# Designing a minibinder for GspS

The target is GspS, the type II secretion system pilot lipoprotein of Yersinia pestis.

Target sequence: MKKKKPNEEIINQLTALTAGLRFLKEDCNLKKIPNEQEIINSAIKIANLKGEIMTSKHNNKIIKKSESLYQDIKSDLTAKNTKCLELEELLTPFIKKIN

Starting binder: NEAEERRLARRARRRVRRALARRRGEGLSEAEIDEIIEDAVVEVYASVPDPEEREELRERLIERLRFTFISHPEFYGPFFDEIFEEEEEEEEEQ

Backbone model:
Amino acid sequence: MKKKKPNEEIINQLTALTAGLRFLKEDCNLKKIPNEQEIINSAIKIANLKGEIMTSKHNNKIIKKSESLYQDIKSDLTAKNTKCLELEELLTPFIKKIN
Amino acid sequence: NEAEERRLARRARRRVRRALARRRGEGLSEAEIDEIIEDAVVEVYASVPDPEEREELRERLIERLRFTFISHPEFYGPFFDEIFEEEEEEEEEQ
């Protein structure tokens, strides 16, 4: 199979990354997480290093979708501490890359 | 303690991801995904000798894995799989 440009799947995952890191920053008080724009810029840079072709055009789509997903994560009935622990575990590898 | 629980959680998550990958295309139900999660947790907590600690660990691990694999499956796609593989390799060296 061949891939010509960023597909919806990679955009959805960058959206998840952005929303998850926002939750860690705002709801889990995790220090050293940059603002949303810096997160998205770093995520696009990493995706492009892995051979994806992403531009600032995708930026707005990621921002808009990440807002919706952030609200979904926040409204999830799972205990907040559990969300914080799981998201930190999932996203720590990325946090290390942007520092 | 916390570091050991983190390591056990990673083992359980890896088992769930592998099981889901092997059954990709089957159209798994939420109940079937729950069964996969339970099996992975049972395998991991078998290494914890204290029965009370095992039950507490089981409850926490199940809740964590359900948050990811049932409620927010967007967190286990190819981009995240590649990142997790790198982290897993680093920790296993120790």

All structures and effects described here come from a prediction model, and real binding may differ.

## Helix 4 and the loop before it

What happens with arginine in place of the binder's Glu38, which has no steady target contact, and leucine in place of Phe80, which lies against the target's Gln13, Ala16, Leu17 and Leu91? Predicted binding is stronger, and this design becomes the template for the next step. Leu80 keeps only Gln13, including a backbone hydrogen bond, and Arg38 makes no lasting contact, so the contacts leave the gain unexplained.

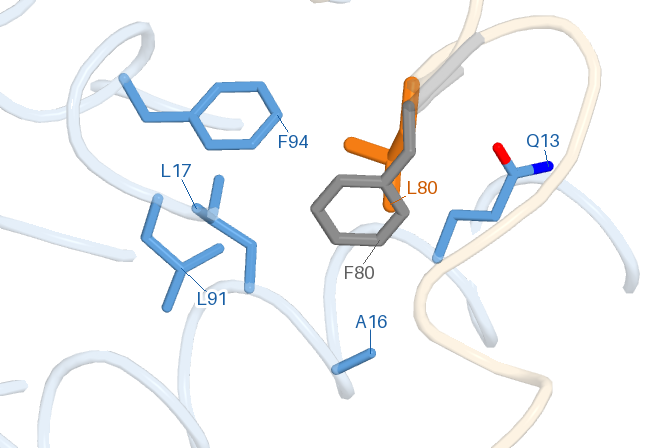
Leucine in place of Phe80 near the target's Gln13, Ala16, Leu17 and Leu91, with the old side chain gray, the new one orange and target residues blue. Here and below, any dashes link polar atoms that lie close in one sampled model; a bond that most other predictions lack is treated as absent in the text.

How about isoleucine in place of Glu87, which touches the target's Pro93 and forms a salt bridge with Lys96? Predicted affinity is essentially unchanged, so the template stays. Ile87 rests on the target's Pro93 and Lys97, and this packing may offset the lost charge pair.

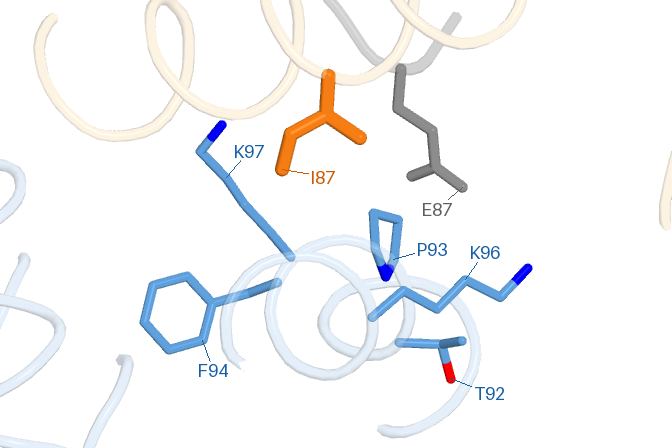
Isoleucine in place of Glu87, beside the target's Pro93, Lys96 and Lys97.

What does methionine do in place of Phe75, a loop residue nestled among the target's Ala16, Gly20, Ile73, Leu87, Leu90 and Leu91? The modelled interface deteriorates. Met75 reaches only Ala16, Leu87 and Leu90, suggesting that a slender chain fills this hydrophobic pocket less well than a ring.

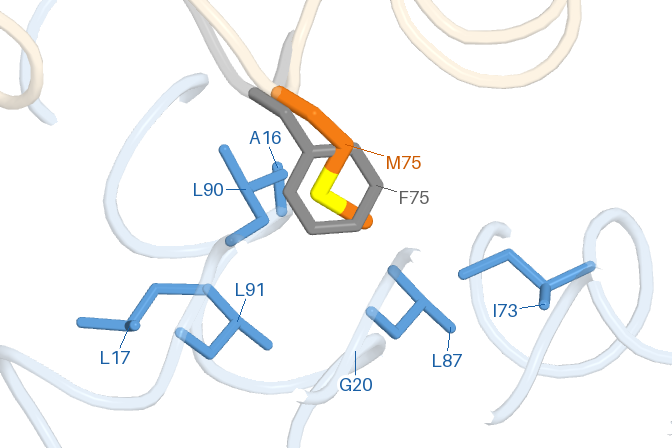
Methionine in place of Phe75, among the target's Ala16, Gly20, Ile73, Leu87, Leu90 and Leu91.

What if lysine stands in place of Leu80, which binds the target's Gln13, and histidine in place of Glu87, the partner of its Pro93 and Lys96? The result is a poorer predicted binder. Lys80 only grazes the target's Leu90, His87 moves to its Lys50, and the binder's residues 79 and 80 lose their backbone hydrogen bonds to Gln13. A charge beside hydrophobic surface may be disruptive, though either mutation could be responsible.

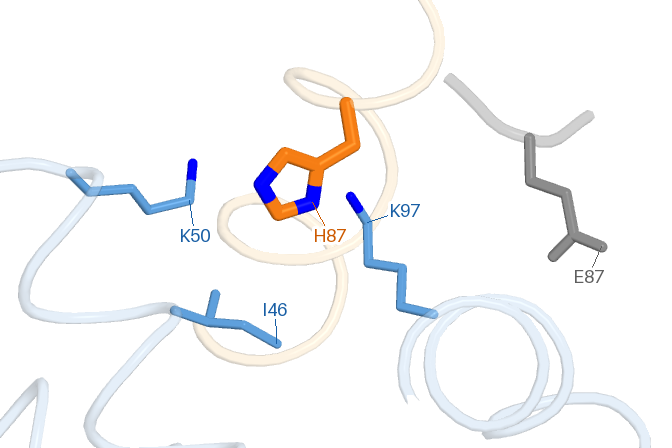
Histidine in place of Glu87 near the target's Ile46, Lys50 and Lys97, with the old binder laid onto the new pose.

What follows from leucine in place of Gly77, a loop residue that just brushes the target's Glu9 and Gln13? Predicted affinity decreases. Leu77 packs against Gln13, but the binder's Phe75 loses the target's Leu91. The loop may need glycine's small size or flexibility to seat its neighbours.

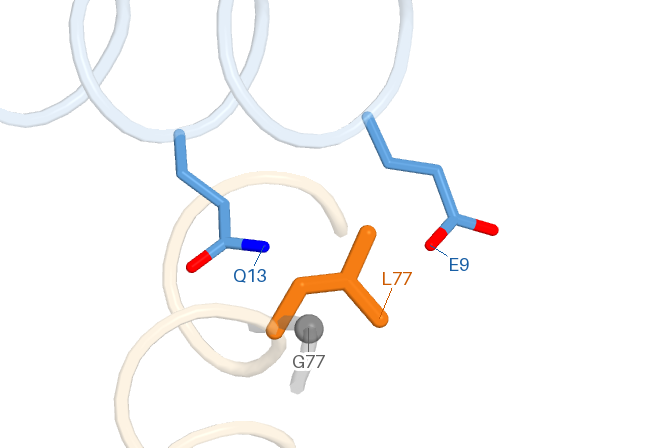
Leucine in place of Gly77, near the target's Glu9 and Gln13.

## Helices 1 and 3 and nearby positions

On helix 1, the binder's Arg13 forms a salt bridge with the target's Glu86, so what comes of tyrosine in its place? Predicted binding is weaker. Tyr13 leans on the target's Leu90, which apparently does not repay the loss of the charge pair.

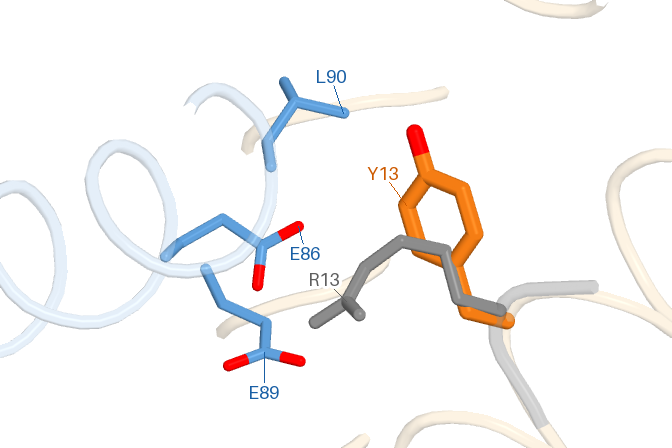
Tyrosine in place of Arg13, near the target's Glu86, Glu89 and Leu90.

And serine in place of that same salt-bridging Arg13? This too is a poorer predicted binder. Ser13 holds no steady contact. With both a large and a small neutral residue falling short, arginine's charge and reach probably matter beside this acidic patch.

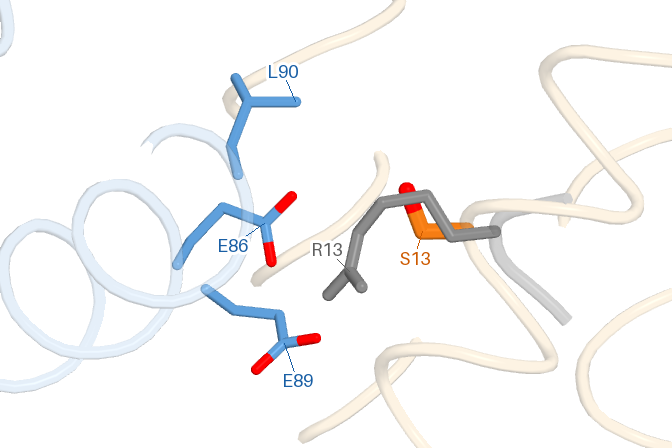
Serine in place of Arg13, near the target's Glu86, Glu89 and Leu90.

The binder's Arg64 lies along the target's Thr82 and Leu85 and pairs with its Glu86, while Leu80 meets its Gln13. What does tyrosine in place of each do? The modelled interface deteriorates. Tyr64 keeps only Thr82, whereas Tyr80 hydrogen-bonds to the backbone of the target's Gln13 and Leu17. The missing salt bridge is a plausible cause, but this step cannot separate the mutations.

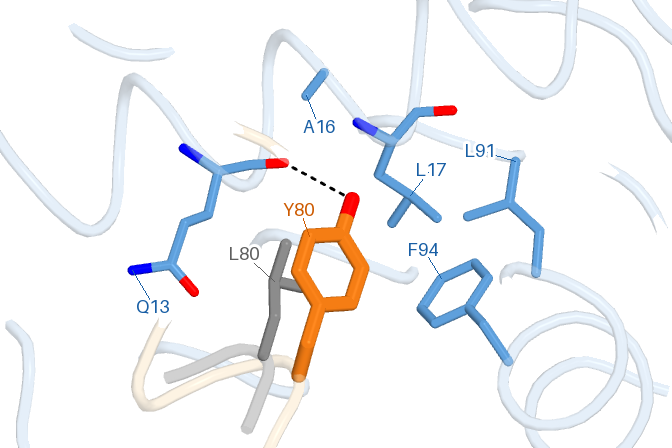
Tyrosine in place of Leu80, near the target's Gln13, Ala16, Leu17 and Leu91.

The binder's Phe67 spans the target's Ile73, Asp76, Thr78, Lys83, Glu86 and Leu87, and its Tyr76 touches the target's Leu90. How does it fare with histidine in place of Phe67 and valine in place of Tyr76? Predicted affinity decreases. His67 retains just Thr78 and Lys83, and Val76 only skims the target's Gln13. Both side chains are smaller, so lost packing at either position could be the reason.

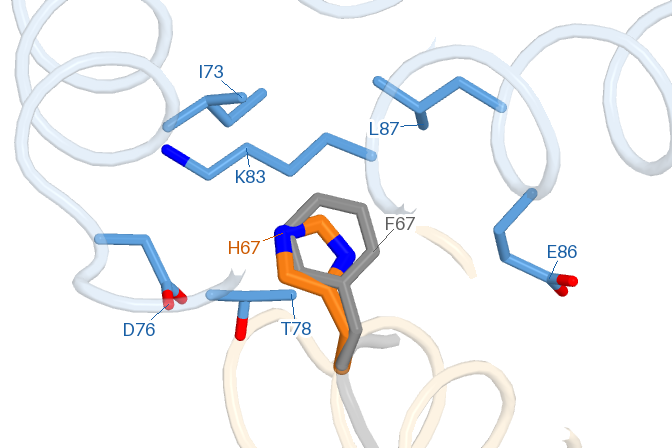
Histidine in place of Phe67, among the target's Ile73, Asp76, Thr78, Lys83, Glu86 and Leu87.

## Along helices 3 and 4

What about phenylalanine back in place of Leu80, whose sole partner is the target's Gln13? Predicted binding is about the same, and the template keeps leucine. The ring regains the target's Ala16, Leu17 and Leu91 to no evident benefit. This hints that Arg38, still present here, contributed to the first step's gain.

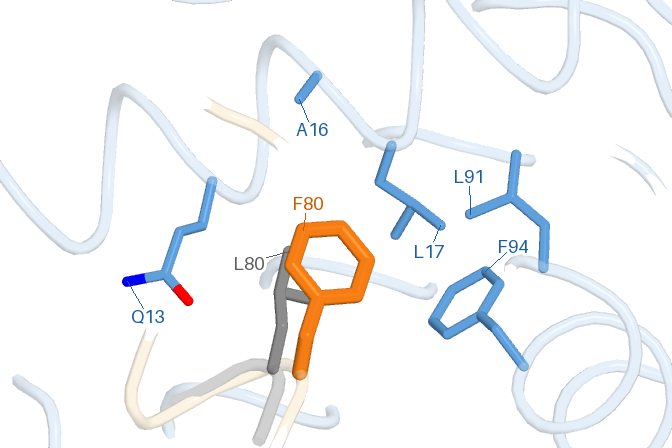
Phenylalanine in place of Leu80, near the target's Gln13, Ala16, Leu17 and Leu91.

What is the effect of histidine in place of Arg64, which pairs with the target's Glu86, plus methionine in place of the binder's own Glu86, which pairs with the target's Lys50 and Lys97? Predicted binding is weaker. His64 keeps arginine's packing but offers a hydrogen bond instead of a salt bridge, and Met86 finds no steady partner. Charge pairing probably matters at one or both sites.

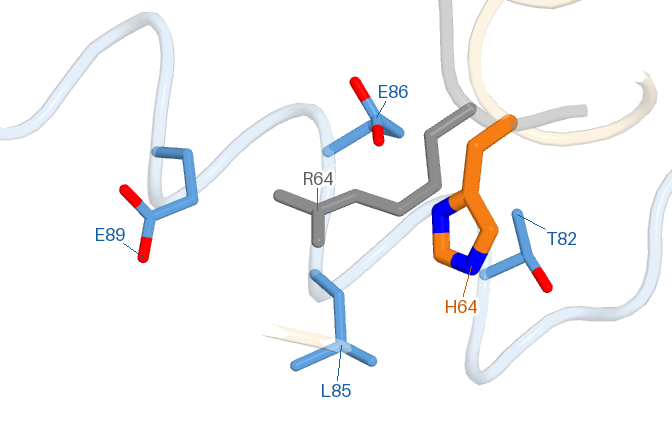
Histidine in place of Arg64, beside the target's Thr82, Leu85 and Glu86.

How does arginine behave in place of Phe79, which sits among the target's Ile10, Leu14, Ile46, Ala47 and Lys50 and hydrogen-bonds through the backbone to Gln13? The design is a poorer predicted binder. Arg79 lies against the target's Glu9 and Gln13 and forms a salt bridge with Glu52. Vacating the hydrophobic pocket likely costs more than that bridge returns.

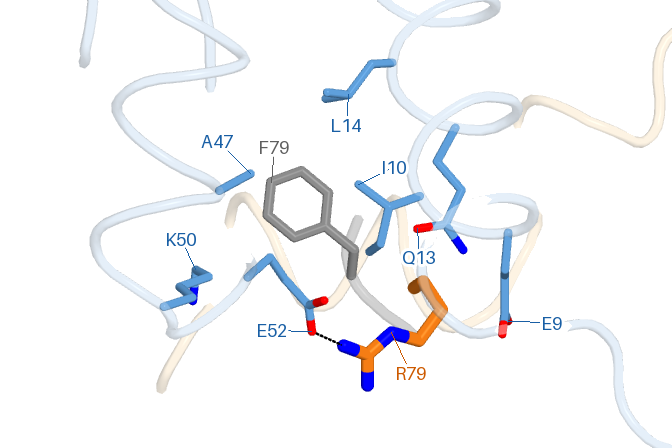
Arginine in place of Phe79, near the target's Glu9, Ile10, Gln13, Leu14, Lys50 and Glu52.

What does histidine do in place of Ser71, which scarcely reaches the target's Asp76 from the end of helix 3? The modelled interface improves, and this becomes the template. His71 packs against Asp76 and hydrogen-bonds to it, probably because the longer side chain spans a gap that serine cannot.

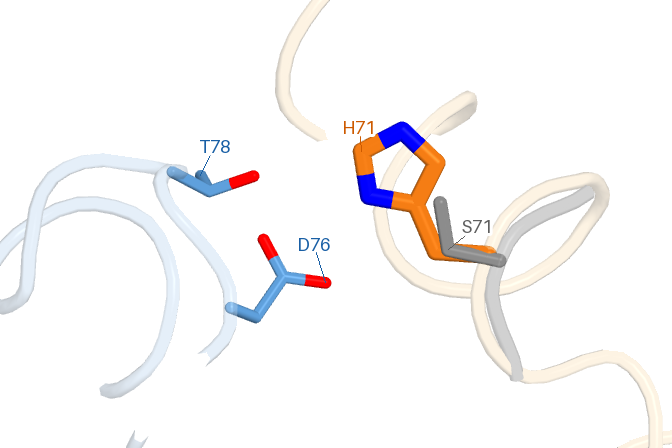
Histidine in place of Ser71, near the target's Asp76 and Thr78.

Neither Glu90 nor Glu93 of the binder steadily touches the target, so what happens with alanine in place of both? Predicted affinity increases, and both mutations join the template. The alanines make no lasting contact either, but the binder's Glu82 recovers a salt bridge with the target's Lys50 that the previous step lost. Alanine may steady this glutamate-rich helix by easing charge repulsion, although direct contacts do not explain the gain.

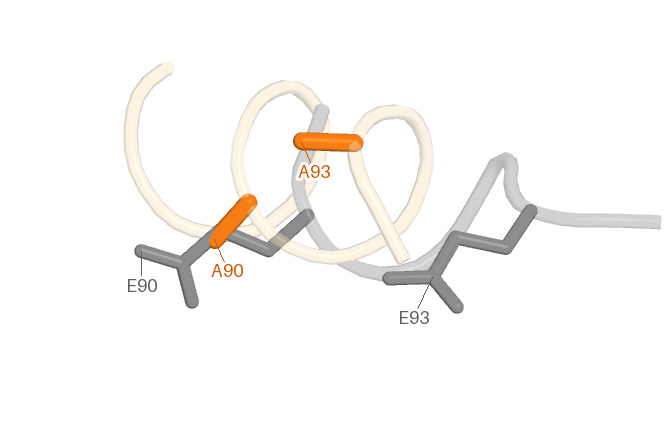
Alanine in place of Glu90 and Glu93, with no target residue close enough to be drawn.

## Around the target's Leu87 and Leu90

What results from isoleucine in place of Arg10, which hardly touches the target's Glu89, with tyrosine in place of Phe67, which covers the surface from its Ile73 to Leu87? Predicted binding is much weaker. Ile10 has no steady contact, and Tyr67 keeps the old partners except Ile73. Such modest changes do not explain so large a drop, though a poorly accommodated hydroxyl or a lost positive charge could contribute.

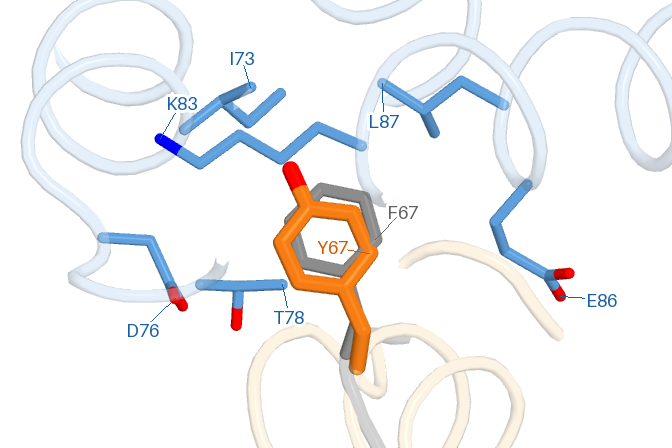
Tyrosine in place of Phe67, among the target's Ile73, Asp76, Thr78, Lys83, Glu86 and Leu87.

What about leucine in place of Phe75, which fills the pocket by the target's Leu87 and Leu90, and threonine in place of Gly77, which grazes its Gln13? The modelled interface deteriorates sharply. Leu75 touches only Leu87, Thr77 presses on Gln13, and the binder's Phe79 and Leu80 lose their backbone hydrogen bonds to Gln13. An underfilled pocket and a distorted loop may both contribute, in line with the earlier single mutations.

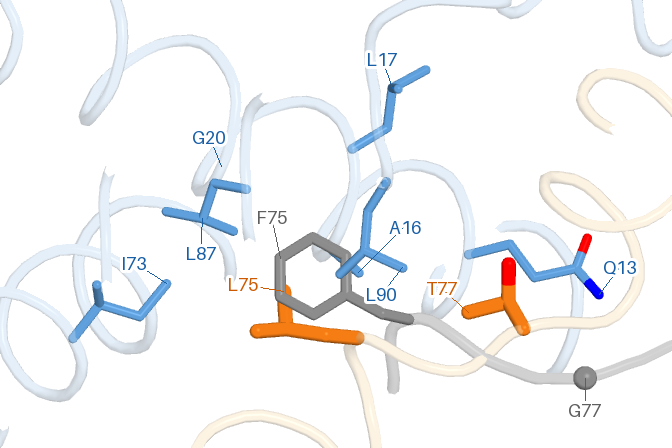
Leucine in place of Phe75 and threonine in place of Gly77, near the target's Gln13, Ala16, Ile73, Leu87 and Leu90.

How does tyrosine fare in place of Phe69, a helix 3 residue with no steady target contact? Predicted affinity decreases. Tyr69 just brushes the target's Leu90, while the binder's Phe75 loses the target's Leu91. The hydroxyl may nudge the nearby loop out of position.

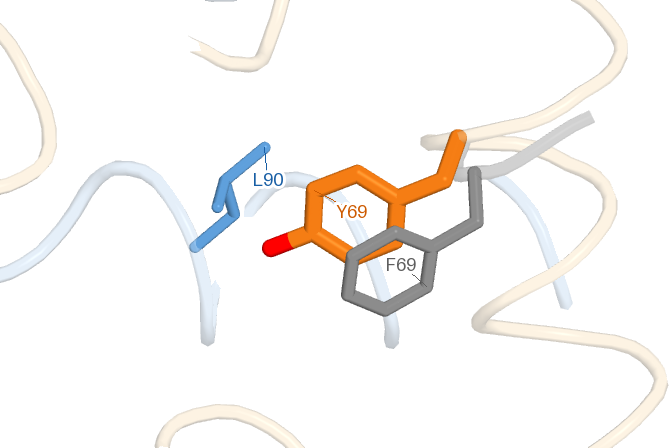
Tyrosine in place of Phe69, near the target's Leu90.

## The whole interface

The best design carries Arg38, His71, Leu80, Ala90 and Ala93. It is a far better predicted binder than the starting design, and its interface is modelled with confidence.

Final binder: NEAEERRLARRARRRVRRALARRRGEGLSEAEIDEIIRDAVVEVYASVPDPEEREELRERLIERLRFTFIHHPEFYGPFLDEIFEEEEEAEEAQ

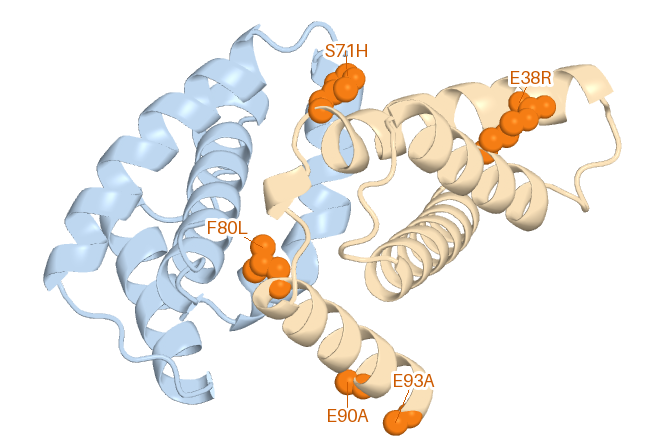
The final complex, with the target pale blue, the binder pale orange and side chains that differ from the start as orange spheres.

The predictions favor phenylalanine at binder positions 75 and 79, filling the target's hydrophobic pockets around Leu87 and Leu14. Phe67 also appears worth keeping, although it changes only alongside other mutations. Glycine suits position 77, and either leucine or phenylalanine serves at 80, where the backbone hydrogen bond to the target's Gln13 persists.

Around this core, they favor polar partners: histidine at 71 for the target's Asp76, arginine at 13 and probably 64 for its Glu86, and perhaps acidic residues on helix 4 for its Lys50. Away from the interface, Arg38 and the Ala90 and Ala93 pair accompany better predicted binding.

They argue against shrinking or charging the pocket-filling rings, crowding the loop, adding a hydroxyl at position 69, and giving up the salt bridges to the target's Glu86.